The target, a DUF2267 domain-containing protein from Sporichthya: MDQDEFIEQVRIRARLSSRSEVERAIAAALETLGEAMANSAAVSLASKLPGEIGDHLRRTAADPEVPRIPIEQFFARVAEREGVPRHAAITHSTAVLKVAGEARRSAPTYVSAESGLSFANLFSGFFGAAARSA

The starting binder, a 76-residue miniprotein with three helices: SKEIEEEIKYLKYAVKQLKKDVKKIDNKALKKALKFAKKALKEIKKDYDAGIESAVKAAIILEDLVIKLEEEEAAA

A model of the two together, with the target as the first chain:
Amino acid sequence: MDQDEFIEQVRIRARLSSRSEVERAIAAALETLGEAMANSAAVSLASKLPGEIGDHLRRTAADPEVPRIPIEQFFARVAEREGVPRHAAITHSTAVLKVAGEARRSAPTYVSAESGLSFANLFSGFFGAAARSA
Amino acid sequence: SKEIEEEIKYLKYAVKQLKKDVKKIDNKALKKALKFAKKALKEIKKDYDAGIESAVKAAIILEDLVIKLEEEEAAA
């Protein structure tokens, strides 16, 4: 998946009409994800995203002055960054994370082979990537 | 309704796999992810947004954990 396809897939799933709205949704969700994950894990994930999409994650994850947030604050923080109501932040973040999971799917095989856990499938499966094949 | 049913099916699968994982690996993040995945499964039929919030929290915790484990294996 390239950067233009990433943006288009987010636009469709988030039901947004303008590129500027989509770019704000992507930035808010990924900057907040960079605050919610461990710094090294977020930077590693960023390397697996197409084009400049990963820069949003790096902006918060690679800055040592940016404190980590508890996961319970994720959607409130996205809403604050994006300037939208919480309900819209949930919808937009879900769309961004589904597409990120699909983009990550071309990455190396799963670490947890012994447990049978698949991280790429978790993002895609939770949010119904397969259900959009119609 | 089909999309919600597929999400529920995947949540059931994820909870089953996480229960196996927590028995194999004593890890606080896995236990926290399992709690949120179970909560998502309980909530998603009654309150879709609440269920999705819990599912996303589980997914982020797991993404963080798996990347850390991948890095540890690469360094070994």
């Amino acid at each position: 998946m390239d950067q233009d396809e990433f943006i288009e897939q987010v636009r469709i799933r988030a039901r947004l009409s303008s590129r500027s709205e989509v770019e704000r949704a992507i930035a808010a969700a990924l900057e907040t994800l960079g605050e919610a994950m461990a710094n090294s894990a977020a930077v590693s994930l960023a390397s697996k995203l197409p084009g400049e999409i990963g820069d949003h994650l790096r902006r918060t994850a690679a800055d040592p002055e940016v404190p980590r947030i508890p996961i319970e604050q994720f959607f409130a923080r996205v809403a604050e960054r994006e300037g939208v109501p919480r309900h819209a932040a949930i919808t937009h973040s879900t769309a961004v994370l589904k597409v990120a999971g699909e983009a990550r799917r071309s990455a190396p095989t799963y670490v947890s082979a012994e447990s049978g856990l698949s991280f790429a499938n978790l993002f895609s499966g939770f949010f119904g990537a397969a259900a959009r094949s119609a | 309704s089909k999309e919600i049913e597929e999400e529920i099916k995947y949540l059931k699968y994820a909870v089953k796999q996480l229960k196996k994982d927590v028995k194999k690996i004593d890890n606080k993040a896995l236990k926290k992810a399992l709690k949120f995945a179970k909560k998502a499964l309980k909530e998603i039929k009654k309150d879709y947004d609440a269920g999705i919030e819990s599912a996303v929290k589980a997914a982020i915790i797991l993404e963080d954990l798996v990347i850390k484990l991948e890095e540890e294996e690469a360094a070994a």

The site is mostly helical. It includes a nonpolar stretch of the target around I71, F74, F75 and I90, and another around F119, L122, F123 and F126, with charged residues such as R86 and R104 nearby. The binder meets it mainly with helices 1 and 3. All structures and binding effects here come from computation, not measurement. Each mutant is compared with the parent, meaning the best design so far.

We begin with A55G+E73D, both in helix 3. A55 rests on the target's F126, while E73 has no steady partner. This mutant probably binds as strongly as the parent, which stays. G55 only grazes target F126 and F127, and D73 remains unengaged, so the alanine's methyl group apparently contributes little.

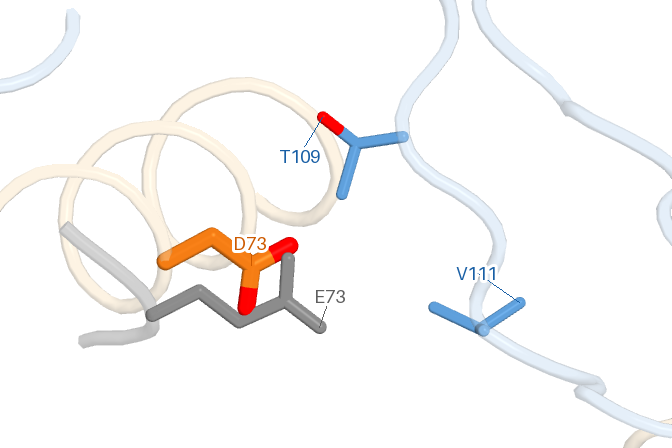
E73D near target T109 and V111, with the old side chain in gray, the new one in orange and target residues in blue. Here and below, any dashes link polar atoms that lie close in one sampled model; only those that persist from model to model count as bonds in the text.

Next is Y10F+A58Y+E73Q. Y10, in helix 1, lies against target L122, G125 and F126 and hydrogen bonds to the backbone of N121 and L122. The other two have no lasting contacts. The combination seems to hurt predicted binding badly, and the model cannot place the binder reliably. The missing hydroxyl or the new bulk at 58 could be responsible, but this mutant cannot separate them.

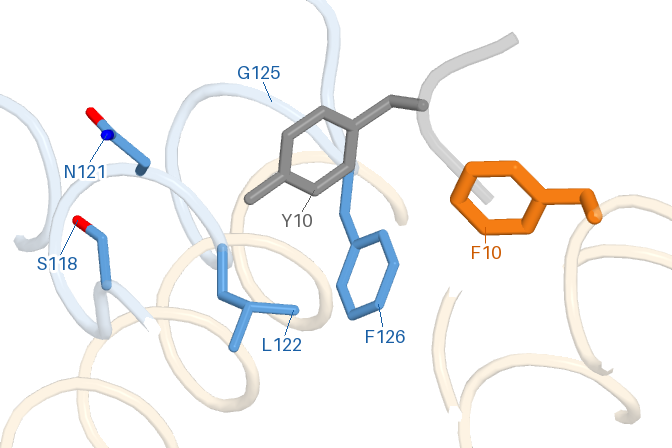
Y10F, laid onto the parent's pose, with target N121, L122, G125 and F126.

In A14L+E53Y, A14 of helix 1 only brushes target L122, whereas E53 of helix 3 packs against target F75 and I90 and forms a salt bridge with R86. The mutant is predicted to associate less readily than the parent. The binder shifts, with L14 reaching target L122 and F126, and Y53 touching F75 and bonding to the backbone of E72. These gains may not repay the lost salt bridge.

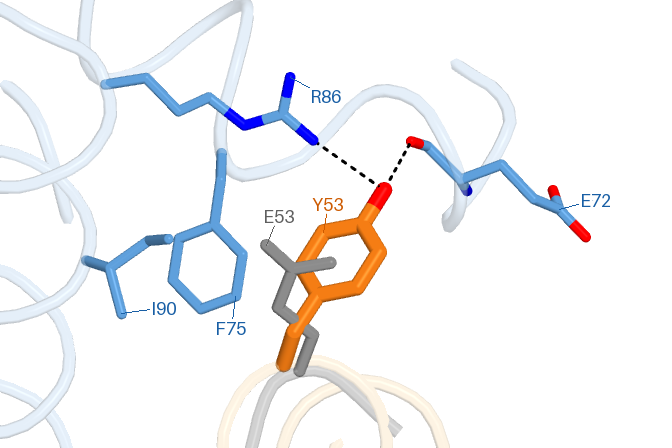
E53Y with target E72, F75, R86 and I90.

E53I+I60M changes the same glutamate along with I60, which nestles among target L33, I71 and F74. With both in place, the binder appears to underperform the parent in the model. No dependable pose emerges. Isoleucine cannot pair with an arginine, and flexible methionine may fit less snugly than the branched residue it replaces, so either could contribute.

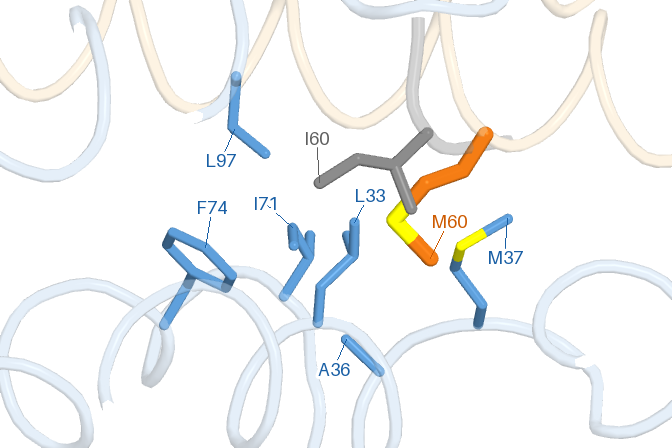
I60M with target L33, M37, I71, F74 and L97.

E5K+D49Q replaces two acids: E5 in helix 1, which has no steady partner, and D49 in helix 3, which just reaches target H87. The change is predicted to help binding greatly, and this becomes the parent. K5 stays free, but Q49 packs against target H87 and I90 and hydrogen bonds to T91. A longer, neutral amide plausibly suits this partly nonpolar spot, though neither substitution is tested alone. Binder D21 and K24 also gain bonds to the target backbone at S118 and G116.

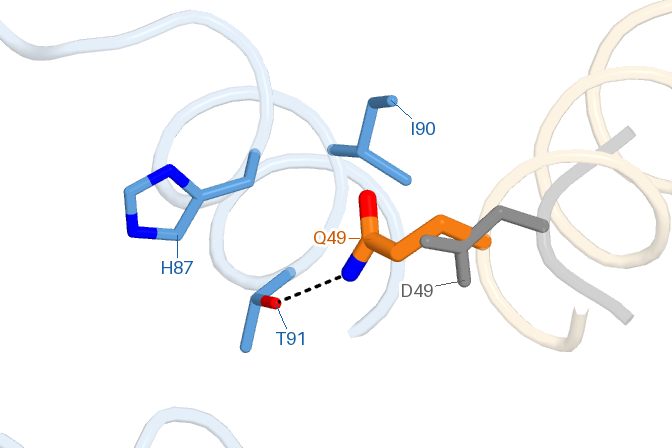
D49Q with target H87, I90 and T91.

D21N+A59W alters one of those contacts. D21, in helix 1, sits against target L117 and S118 and bonds to the S118 backbone, while A59 in helix 3 touches target L122 and F123. The modelled interface binds worse. N21 keeps only a glancing contact with L117. W59 reaches target L97 and F123, but binder Y10 loses L122 and binder E63 loses F123, suggesting that the large ring displaces its neighbors.

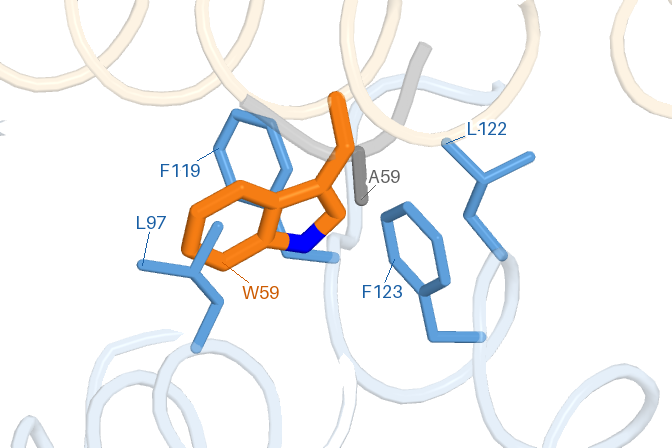
A59W with target L97, F119, L122 and F123.

E6Q+Y13R lies in helix 1, where E6 has no regular partner and Y13 hydrogen bonds to target T109. The mutant probably binds about as strongly as the parent and is not kept. Q6 picks up target A130, R13 finds nothing steady, and binder D21 loses its backbone bond. Either these contacts are minor or the gain offsets the losses.

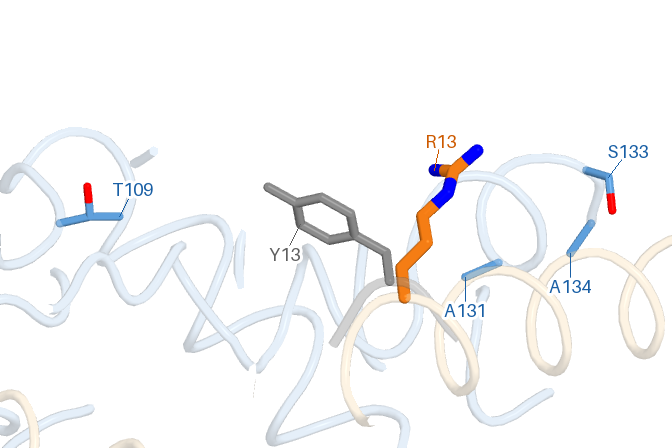
Y13R with target T109, A131, S133 and A134.

E53W+A76H returns to the glutamate paired with target R86 and also changes the binder's unengaged terminal alanine. The pair seems to damage predicted binding severely. W53 lies against target E72 and F75, giving up R86 and I90, and binder Q49 loses target H87. Since H76 makes no steady contact, the tryptophan is the likelier cause.

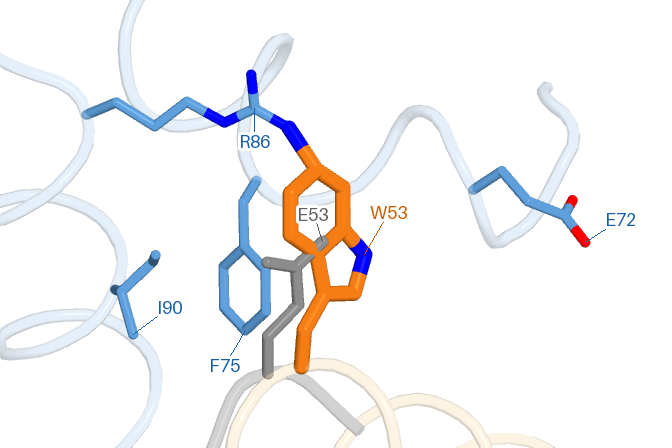
E53W with target E72, F75, R86 and I90.

In E7M+K32L, E7 of helix 1 skims target K98, F126 and F127, and K32 of helix 2 forms a salt bridge with target E72. The mutant is expected to associate less readily. Neither new side chain finds a steady partner, and binder Y10 loses target L122. Greasy residues apparently have little to bury at these edges.

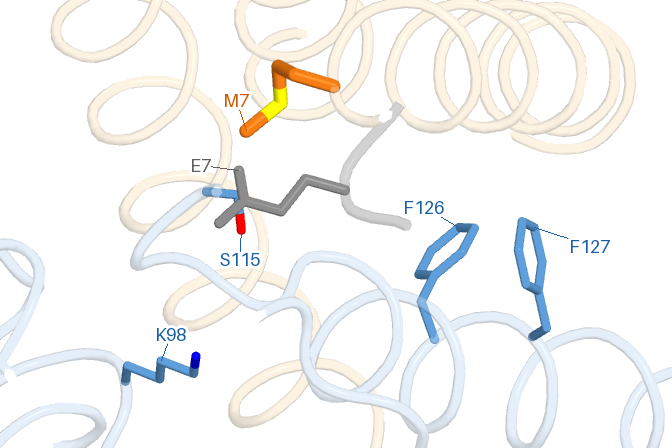
E7M with target K98, S115, F126 and F127.

Q17K+L18N changes neighbors in helix 1. Q17 lightly touches target S118 and F119, and L18 packs against F119. With these in place, the binder appears to fall far short of the parent in the model. K17 barely reaches target S115, and although N18 still meets F119, the pose shifts and binder Y10 loses target G125 and F126. A polar amide is probably a poor substitute for leucine against an aromatic ring.

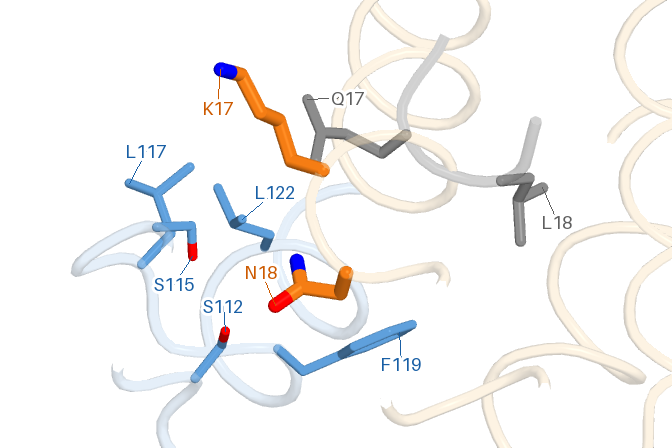
Q17K+L18N with target S115, L117, F119 and L122, the parent laid onto the mutant's pose.

K57Y+D64N+E71Q runs along helix 3. K57 touches target I71, D64 rests on target M37 and bonds to the A38 backbone, and E71 hydrogen bonds to target S44. The change is predicted to help binding, making this the new parent. Y57 spreads over target I71, E72 and F75 and bonds to the E72 backbone. N64 adds a bond to the target's A36 backbone, and Q71 switches to target S40. The ring's broader coverage and the amide's ability to donate hydrogen bonds are both plausible contributors.

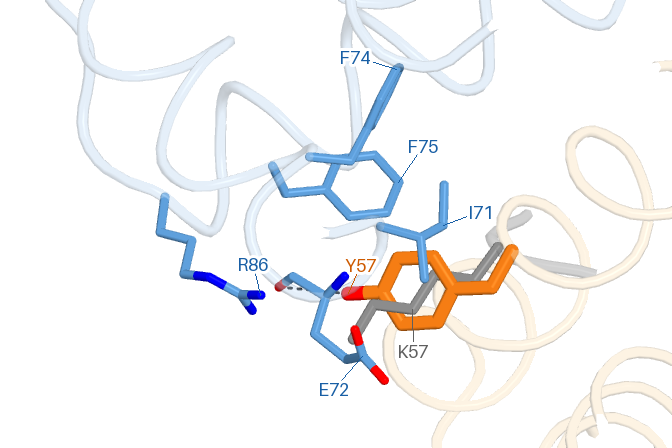
K57Y with target I71, E72, F74, F75 and R86.

Q71R+E73S alters the end of that helix. Q71 bonds to target S40, while E73 now bonds to target S112 and sits against the like-charged E114. The modelled interface binds no differently, so the parent stays. R71 grazes target S40 and E65, and S73 grazes E114. Relief from repulsion may balance the lost hydrogen bonds.

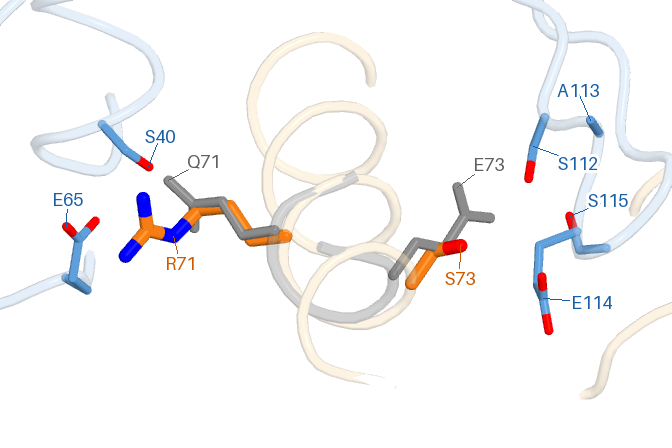
Q71R+E73S with target S40, E65, S112 and E114.

Y10F+K32E revisits two positions. Y10 currently bonds to the backbone of target P108 and N121 and covers L122, G125 and F126, while K32 pairs with target E72. This mutant probably binds about as well as the parent, which is retained. F10 keeps the packing without the hydrogen bonds, and E32 faces a like charge. Both the hydroxyl and this salt bridge look dispensable here, which casts more suspicion on A58Y and E7M in the earlier combinations.

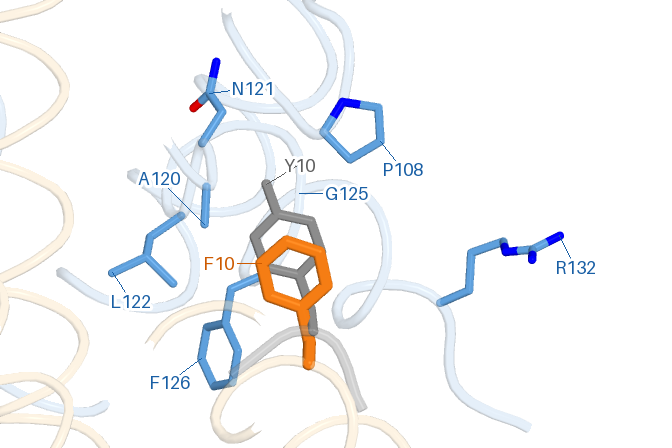
Y10F with target P108, N121, L122, G125 and F126.

A59G+E63L sits midway along helix 3. A59 touches target L122 and F123, and E63 packs against target M37 and forms a salt bridge with R104. The pair seems to help predicted binding and is carried forward. The binder shifts, with L63 settling on target F123 and G59 only brushing F123, F126 and F127. Binder Y13 gains target L122. Leucine may suit this aromatic surface better than a charge does, with glycine leaving room for the adjustment.

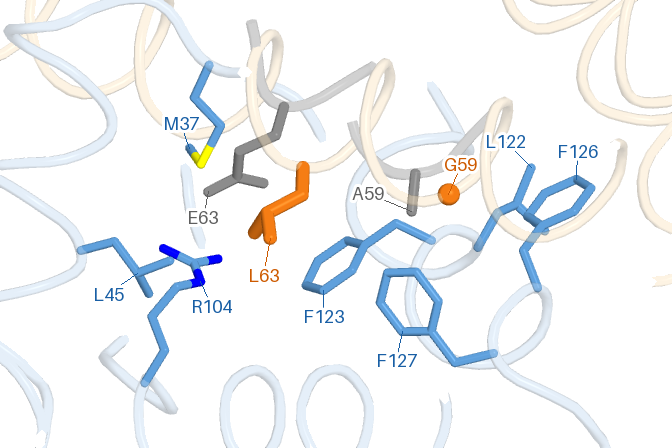
A59G+E63L with target M37, R104, L122, F123, F126 and F127.

In K24M+I60P, K24 of helix 1 touches target L117 and bonds to the G116 backbone, while I60 is surrounded by target L33, I71, F74, L97 and F127. The mutant is predicted to associate far less readily. M24 still packs but loses the bond, and P60 gives up F74 and L97. Proline also lacks the backbone NH a helix needs, so it may distort the binder's main contact helix.

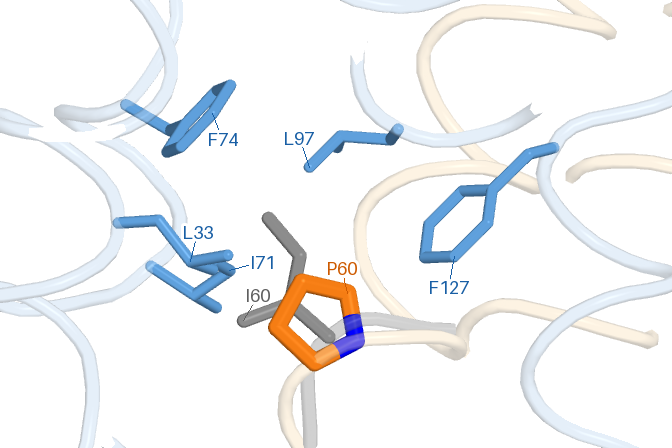
I60P with target L33, I71, F74, L97 and F127.

A14Y+A55F enlarges two alanines beside target F126, which A14 packs against and A55 just touches. With both rings in place, the binder appears to trail the parent in the model. Y14 only skims target F123 and F126, F55 has no steady partner, and binder Y10 and L11 both lose F126. The extra bulk seems to disrupt the existing fit.

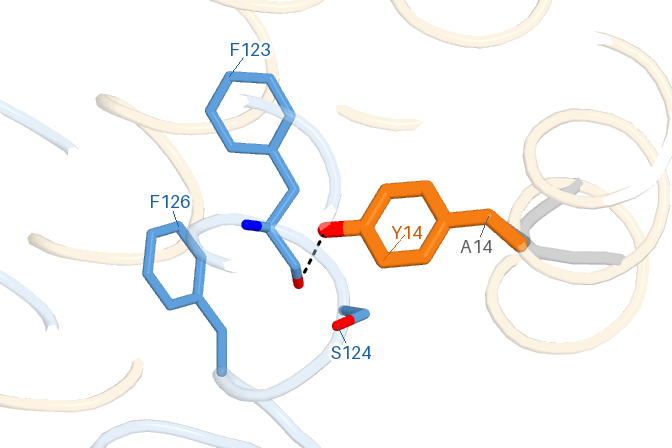
A14Y with target F123, S124 and F126, the parent laid onto the mutant's pose.

A14V+L30I puts beta-branched residues where A14 meets target F126 and L30, in helix 2, meets target F119. The change is predicted to hurt binding. Neither replacement holds a steady contact, and binder Q17 loses target S118. Branching close to the backbone may fit poorly at either position.

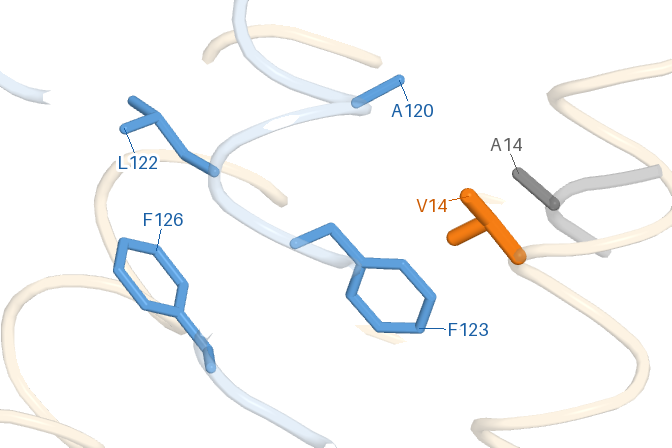
A14V with target A120, L122, F123 and F126.

L30F+E53L changes that same leucine on target F119, together with the glutamate that touches target F75, I90 and R86. The modelled interface binds much worse. F30 has no lasting contact, and binder Y10 loses target G125 and F126. L53 keeps F75 and I90 but cannot form the salt bridge, which hints that packing alone is insufficient at 53, although F30 may share the blame.

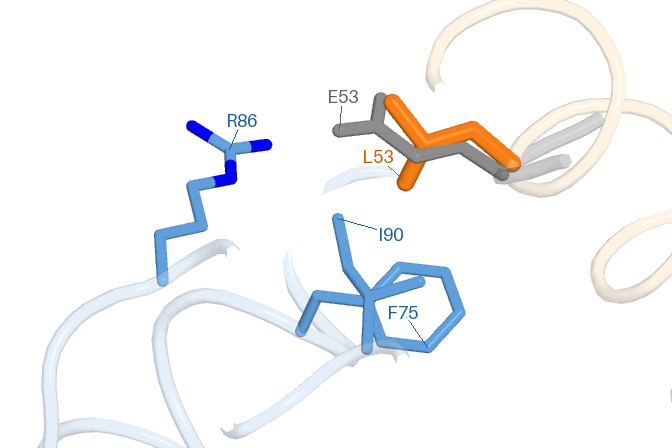
E53L with target F75, R86 and I90.

The best design overall carries E5K+D49Q, K57Y+D64N+E71Q and A59G+E63L. It is predicted to bind far better than the starting binder, with a confidently modelled interface.

Its sequence: SKEIKEEIKYLKYAVKQLKKDVKKIDNKALKKALKFAKKALKEIKKDYQAGIESAVYAGIILLNLVIKLEQEEAAA

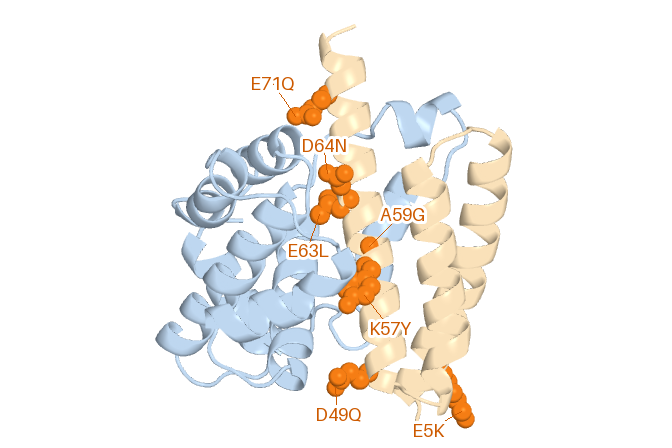
The final complex, with the target in pale blue, the binder in pale orange and side chains that differ from the start as orange spheres.

For this target, the predictions favor a nonpolar face on helix 3. Binder V56 and I60 meet the target patch that includes F74, F75 and F127, with a tyrosine at 57 covering target I71 and F75. Binder L62, L63 and V66 engage target F119 and F123. From the other helices, they favor an aromatic ring at 10 and leucines at 11, 18 and 30, gathered against target F119 and F126. Binder positions 14 and 59 do best when small.

Around that core, they favor selected polar contacts. Glutamate at binder position 53 pairs with target R86, and every mutant replacing it has weaker predicted binding, though always with a second substitution. The best design also keeps D21 against the target's S118 backbone and uses neutral amides at 49, 64 and 71, near target I90, A38 and S40 respectively. The outer positions 6, 13 and 73 look more forgiving, and 71 also tolerates arginine. The predictions argue against proline in the middle of helix 3, a polar residue at 18, extra bulk at 14 or 59, and trading the charge at 53 for more hydrophobic surface.